A protein surface that mixes charged and nonpolar side chains poses a double problem. A binder must cover the nonpolar groups while offering polar partners to any charges it shields from water. The site considered here, on a DUF6883 domain-containing protein from the Terrabacteria group, is of this kind, and the binder is a 117-residue nanobody.

Target sequence: MTAPTRLDFPLAKAQYLLNRASQPGVGGDKQKFWRQIMGFESPEVLREVILAQLSLEQLQLVGQNDYGDRYQAVILVTGISGVSWQIRTIWIVRFGEDVARFVTAFPERYGRQQ

Starting nanobody: EVQLVESGGGLVQPGGSLRLSCVGSGRLSDFLSMGWYRQAPGQEPEFLARIFSNGGTEYADSVKGRFTISRDLAKSTVYLQMDYLKPEDTAVYYCNALGRSNQRFAWGQGTQVTVSS

Predicted starting complex, target first:
Amino acid sequence: MTAPTRLDFPLAKAQYLLNRASQPGVGGDKQKFWRQIMGFESPEVLREVILAQLSLEQLQLVGQNDYGDRYQAVILVTGISGVSWQIRTIWIVRFGEDVARFVTAFPERYGRQQ
Amino acid sequence: EVQLVESGGGLVQPGGSLRLSCVGSGRLSDFLSMGWYRQAPGQEPEFLARIFSNGGTEYADSVKGRFTISRDLAKSTVYLQMDYLKPEDTAVYYCNALGRSNQRFAWGQGTQVTVSS
């Protein structure tokens, strides 16, 4: 199996991260994590910060679904607030392709760094 | 304040090549990424290529295989090598950079590239 040779992270995926809402205390209770805790306001900036911290060599194969191979990488992201957090990024490489396509990203449960 | 200066634009014949340069007022390590865009009259700005602080690159499909972004860390310079230029590549080319600390984009003033016989 050939490892992916490039990343694909559409702006719309970053827009979704910044516009995602969740309720406190339930599985999606990361409401405004990206905006309020990390201080991101621009999806363009968020996208580029993530891409600046991730290299292809960090991607680890974690499974397969009907569409392809799933990869993940945990990266350290520092927001404009000065807060740093370990962020799990999820990628898919569709069967027959060599590009890792961004799926989502979220904070590790206890991933806050200094 | 970060300042970016583009150079290398000019008039070139179809099929020719140009290399654009973008020099920042600080070190490249002060930026998370640097990139190139272009805008022709009456059109929306178009992303072309970007290089990230980790060395990763991205290209727009429209220029993949013809344009190459690179950097020289010692000179604090990012380059856009443009090969096999076509009249459709005529535009003002802009460099931008994302600041590591302030996480804001800085833009250069632009350099004109004209591809015409």

Residues are numbered sequentially along each chain, without an antibody numbering scheme. All structures and outcomes here come from computation, and none has been measured in an assay.

The site centers on a target helix bearing charged R47 and E48 among nonpolar V45, V49, L51 and A52. In the starting model, the nanobody's CDR1 and CDR2 loops meet this helix, while CDR3 touches it and also reaches target T78 and I80. Each design is made from the baseline, the best design so far.

## Design 1: S33D/N102G

The S33D/N102G changes are predicted to compromise affinity severely. In the baseline, binder S33 hydrogen bonds to target E48, while binder N102 only grazes target I80. Aspartate at 33 would put a negative charge beside E48, so repulsion is a plausible cause. The model cannot place the variant reliably, however, so its contacts are unknown. Neither change is kept.

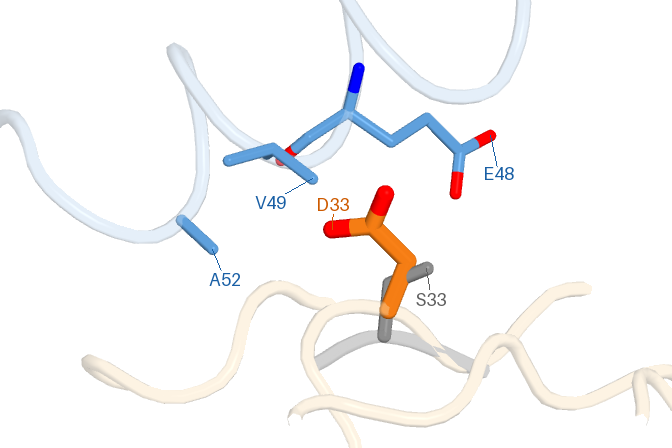
S33D overlaid on the baseline pose near target E48, V49 and A52, with the old side chain gray, the new one orange and target residues blue. The close-ups each come from a single predicted structure, whose polar contacts are dashed; the text follows the consensus of the predictions, so the two can differ.

## Design 2: R50L/F105W

One would expect the R50L/F105W variant to bind far more weakly than the baseline. Binder R50 forms a salt bridge with target E48, and binder F105 rests against target V45 and E48. Leucine cannot replace the charge, and tryptophan may be too bulky for the space. With no dependable pose to separate these possibilities, the baseline stands.

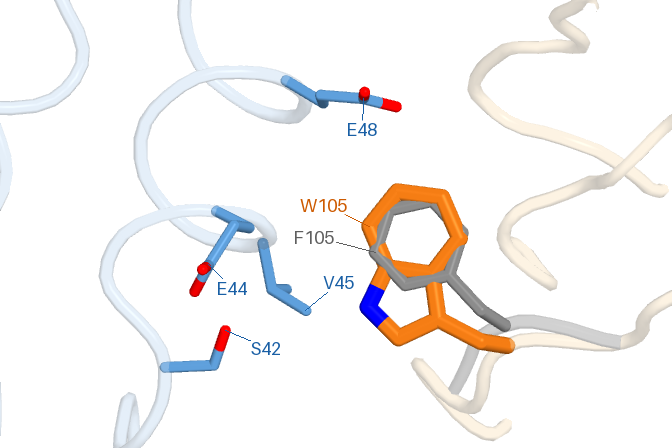
F105W overlaid on the baseline pose near target S42, E44, V45 and E48.

## Design 3: S33I/E58R

S33I/E58R is computed to be strongly unfavorable for binding, and is discarded. Isoleucine lacks the hydroxyl that binder S33 offers target E48. Arginine reverses the charge of binder E58, the salt bridge partner of target R47. Although the new pose is uncertain, the chemistry suggests that both target charges lose a partner.

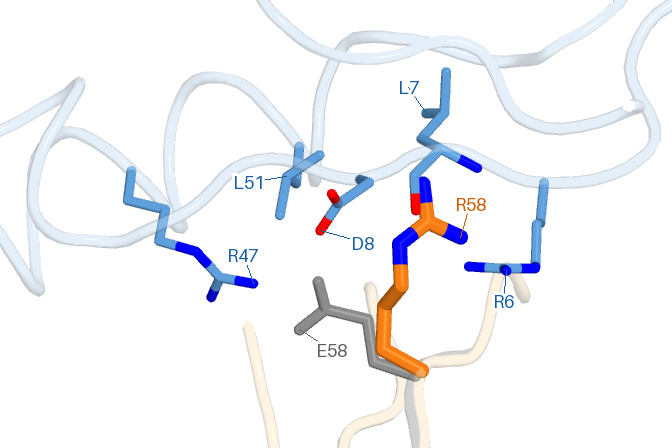
E58R overlaid on the baseline pose near target R6, D8, R47 and L51.

## Design 4: F52L/F105D

Taken as a pair, F52L/F105D appears in the model to disfavor binding greatly. Binder F52 lies against target E48, L51 and A52, and leucine would offer less surface there. Aspartate at 105 would replace a ring with an acid near target E48. Either could be costly, but no reliable complex emerges, and the baseline is unchanged.

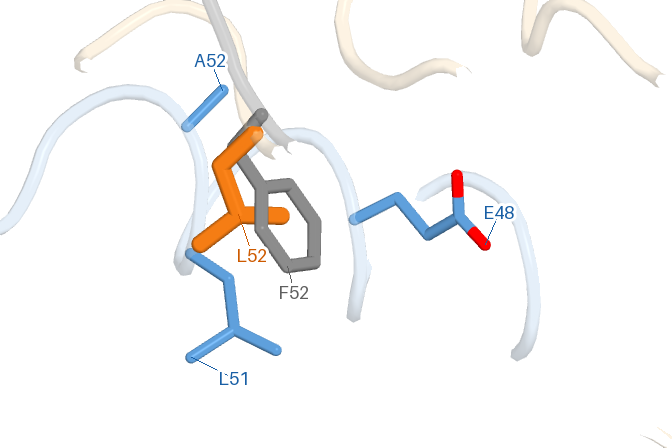
F52L overlaid on the baseline pose beside target E48, L51 and A52.

## Design 5: R50W/F52I/E58S

Variant R50W/F52I/E58S gives a large loss of predicted affinity. It removes the binder charges that pair with target E48 and R47, and replaces the flat ring at 52 with a branched side chain. Charge pairing and packing probably both suffer, although the model settles on no convincing pose. The changes are dropped.

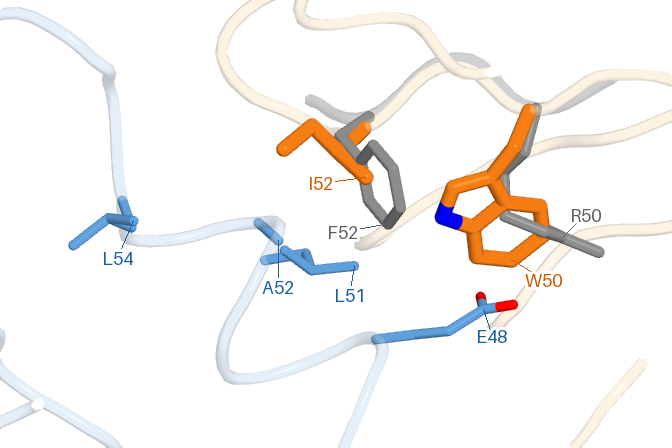
F52I and R50W overlaid on the baseline pose near target E48, L51, A52 and L54.

## Design 6: S53W/N54I/E58W

The result for S53W/N54I/E58W is that predicted binding deteriorates sharply. Binder N54 hydrogen bonds to the target backbone at L51, A52 and L54, which an isoleucine side chain cannot do. Bulky tryptophans replace binder S53, which lightly touches target A52, and binder E58, which pairs with target R47. Without a trustworthy pose, crowding and lost polar contacts both remain possible causes. The baseline stays.

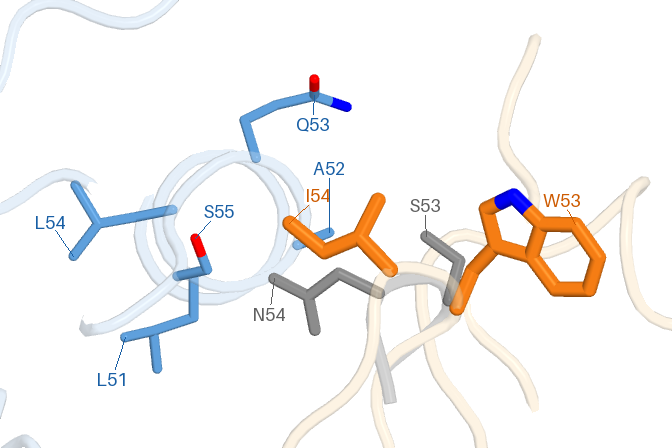
N54I and S53W overlaid on the baseline pose along target L51 to S55.

## Design 7: S33H/F52W

The S33H/F52W changes are predicted to compromise affinity heavily, and are not kept. Histidine can still hydrogen bond and tryptophan is still aromatic, but both enlarge binder residues that already touch target E48. Size may therefore matter as much as chemical class here, an inference that the uncertain pose cannot confirm.

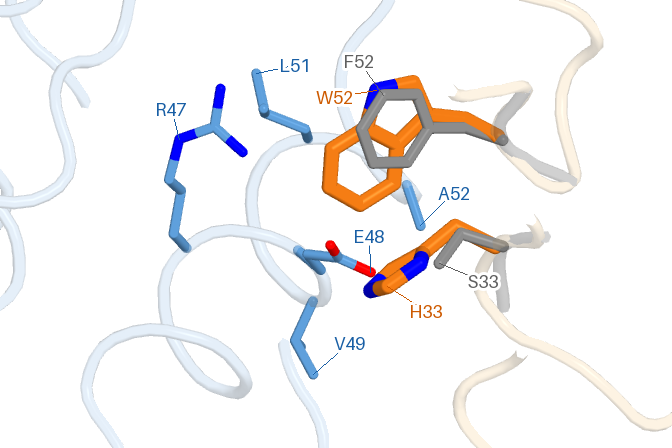
F52W and S33H overlaid on the baseline pose near target E48, V49, L51 and A52.

## Design 8: F52M/E58I/Q103S

One would expect F52M/E58I/Q103S to bind much more weakly than the baseline. Binder Q103 hydrogen bonds to the backbone of target T78 and leans on target I80, and serine may be too short to do either. The design also gives up the ring at 52 and the charge facing target R47. It cannot be placed with confidence, and the starting nanobody remains the baseline.

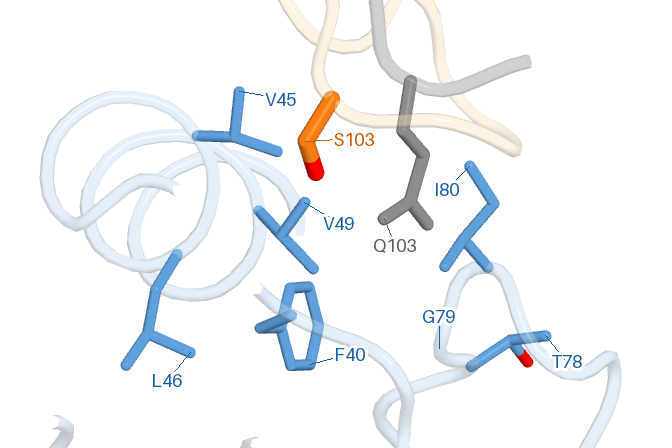
Q103S overlaid on the baseline pose near target F40, V45, V49, T78 and I80.

## Design 9: R100N/Q103Y

R100N/Q103Y is computed to be favorable for binding. Binder Y103 keeps the hydrogen bond to the backbone of target T78 and the contact with I80, and extends its packing to target F40, V45, V49, T78 and G79. Tyrosine suits such a patch, with a ring for nonpolar surface and a hydroxyl for polar groups.

Binder R100 only brushes target Q53, and N100 makes no lasting contact. The tyrosine is thus the likelier source of the gain, though it is not tested alone. Both changes enter the baseline.

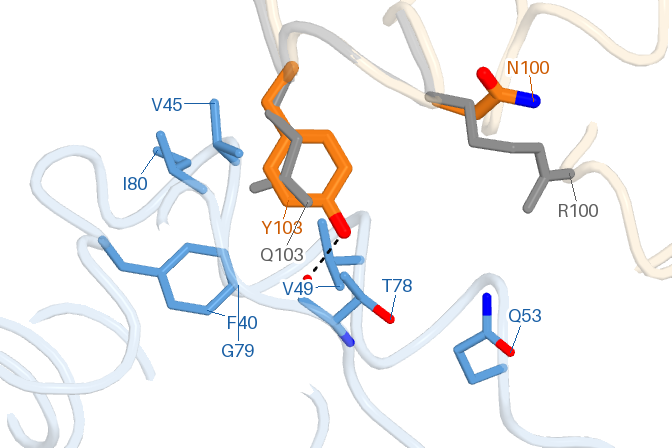
Q103Y and R100N with target F40, V45, V49, Q53 and T78 to I80.

## Design 10: L32Y/N54L/G56I

Taken together, L32Y/N54L/G56I appears in the model to favor binding. Binder Y32 covers target V49 and A52, as leucine does. Binder L54 gives up the asparagine's hydrogen bonds and instead lies against target Q53 and L54. Binder I56 reaches target L7, L54, S55 and L56, from a position where glycine has no persistent contact.

Other binder residues adjust. S53 gains a hydrogen bond to the backbone of target A52, L98 shifts from target E48 to V45, and Y103 trades packing against target T78 for a hydrogen bond to the G79 backbone. The added nonpolar contact may outweigh the lost hydrogen bonds, but no single change can be credited. All three are carried forward.

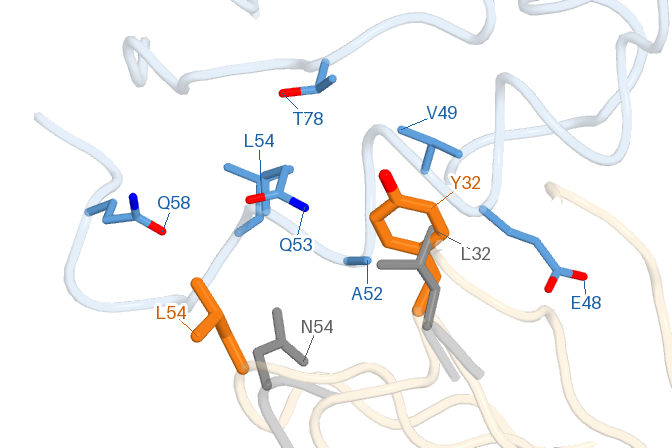
N54L and L32Y with target V49, A52, Q53 and L54.

## Design 11: S53L/E58Y/F105K

Variant S53L/E58Y/F105K shows a steep loss of predicted affinity. Leucine may disrupt the hydrogen bond from binder S53 to target A52, and tyrosine cannot keep the salt bridge to target R47. Lysine at 105 might attract target E48, but it sacrifices the ring that rests on that residue. No credible pose shows which effect dominates, and the design is set aside.

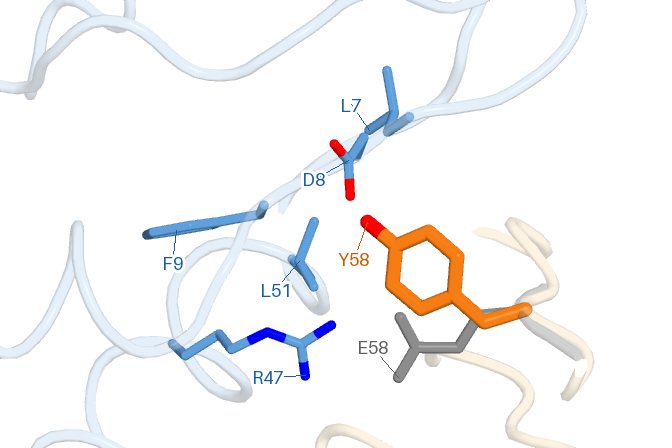
E58Y overlaid on the baseline pose near target L7, F9, R47 and L51.

## Design 12: S33G/R50K

For S33G/R50K, predicted binding deteriorates greatly. Binder K50 keeps the salt bridge and packing with target E48, and avoids the arginine's close approach to the like charge of target R47. Binder G33, however, loses the hydrogen bond to target E48, and binder Y103 loses contact with target F40. The missing serine hydroxyl is the more apparent liability, and glycine may also loosen the loop. The baseline is retained.

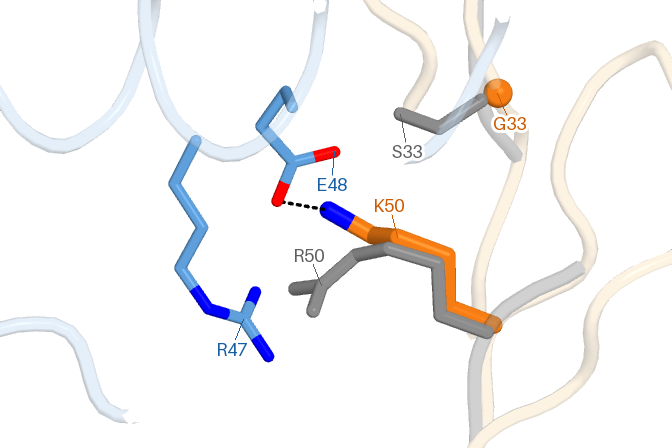
R50K and S33G with target R47 and E48.

## Design 13: F31Y/L54N/E58L

The F31Y/L54N/E58L changes are predicted to compromise affinity severely. Binder F31 has no stable contact to lose, and asparagine at 54 restores a residue that earlier baselines accommodate. Suspicion therefore falls on leucine at 58, which cannot pair with target R47, although lost packing at 54 may contribute. The variant's pose is unreliable, and none of its changes is kept.

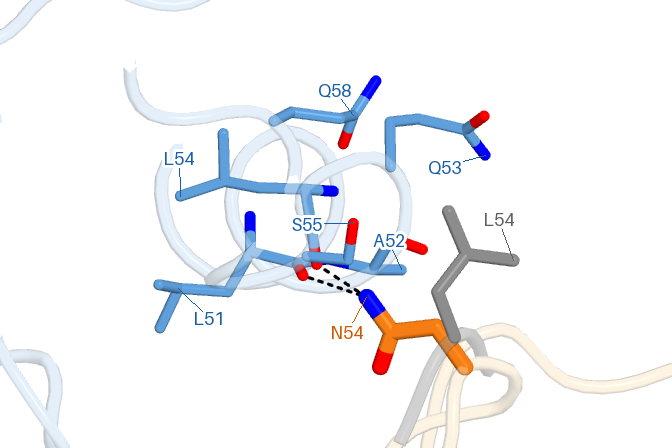
L54N with target L51 to S55 and Q58.

## Design 14: R50K/N102T

One would expect the R50K/N102T variant to bind more tightly than the baseline. Binder K50 again preserves the salt bridge and packing with target E48 without the close approach to target R47. Neither asparagine nor threonine at 102 makes a steady contact, so relief of charge repulsion is the simplest explanation, though an indirect effect of T102 is possible.

Because design 12 also contains R50K, its loss now points more clearly to S33G. R50K/N102T joins the baseline.

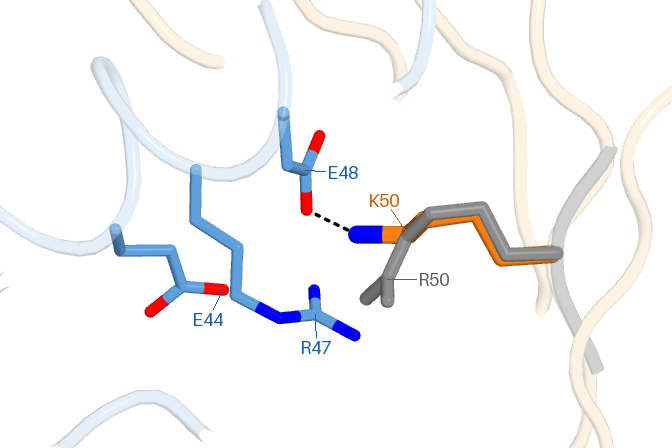
R50K with target E44, R47 and E48.

## Design 15: S53T/Y103D/F105Y

S53T/Y103D/F105Y is computed to be highly unfavorable for binding. Aspartate at 103 would remove the ring that covers target F40, V45, V49 and I80 and bring a charge to that nonpolar patch. The other changes are milder, adding a methyl near target A52 and a hydroxyl near target E48, but without a dependable pose neither can be cleared. The baseline holds.

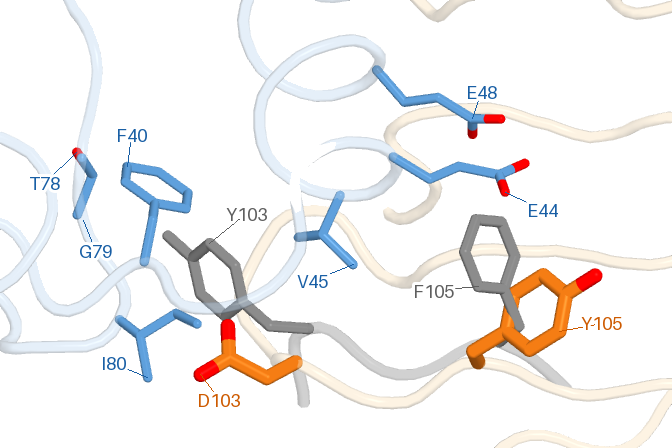
Y103D and F105Y overlaid on the baseline pose near target F40, V45, E48 and I80.

## Design 16: Y32N/E58P/L98W

Taken as a set, Y32N/E58P/L98W appears in the model to disfavor binding strongly. Asparagine at 32 would cover less of target V49 and A52, and tryptophan at 98 could crowd target V45. Proline at 58 removes the partner of target R47 and may distort the binder backbone. These remain inferences, since no reliable pose results, and the changes are discarded.

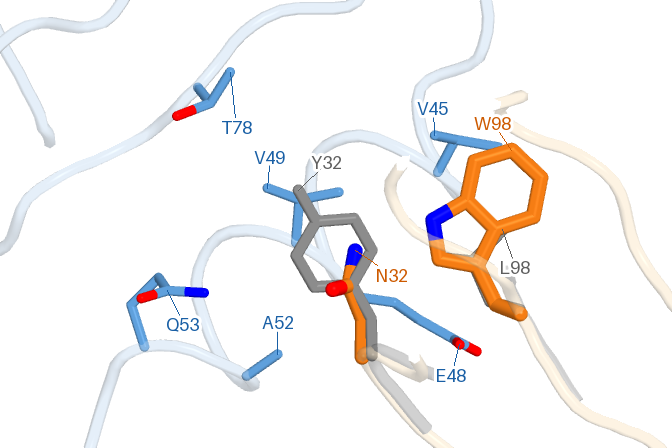
L98W and Y32N overlaid on the baseline pose near target V45, E48, V49 and A52.

## What the site asks of a binder

Design 14 is the best overall. It carries L32Y/R50K/N54L/G56I/R100N/N102T/Q103Y, has a confidently modelled interface, and is predicted to bind far better than the starting nanobody.

Final sequence: EVQLVESGGGLVQPGGSLRLSCVGSGRLSDFYSMGWYRQAPGQEPEFLAKIFSLGITEYADSVKGRFTISRDLAKSTVYLQMDYLKPEDTAVYYCNALGNSTYRFAWGQGTQVTVSS

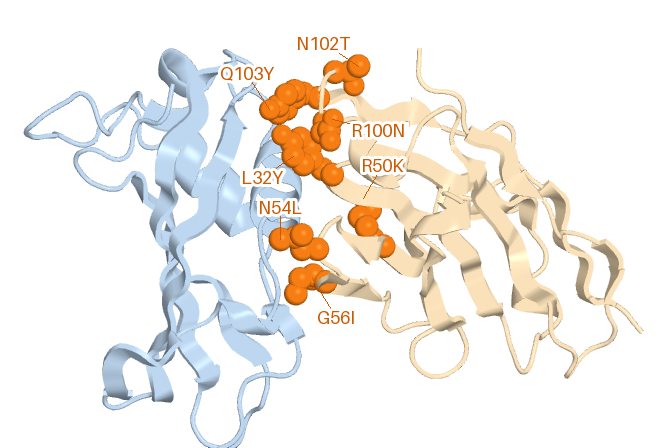
The final complex, with the target pale blue, the binder pale orange and side chains that differ from the start as orange spheres.

The predictions favor a binder that matches the charges on the target helix. Target E48 takes a small hydrogen bonding partner, binder S33, and a positive charge at binder position 50, where lysine seems to suit the neighboring target R47 better than arginine does. R47 in turn takes an acid, binder E58. Binder F52, L98 and F105 supply close packing along the helix. Every design that replaces S33, F52, E58 or F105 fares much worse, although always with other changes present.

Around this center, the predictions favor broader nonpolar contact: tyrosine at 103 against the target patch of F40, V45, V49 and I80, tyrosine at 32 over target V49 and A52, and aliphatic side chains at 54 and 56 along target Q53 to L56, with binder S53 bonding to the target backbone nearby. They disfavor designs that remove either salt bridge, put acids near target E48 or the nonpolar patch, or alter the size of the closely fitted side chains at binder positions 33, 52 and 105.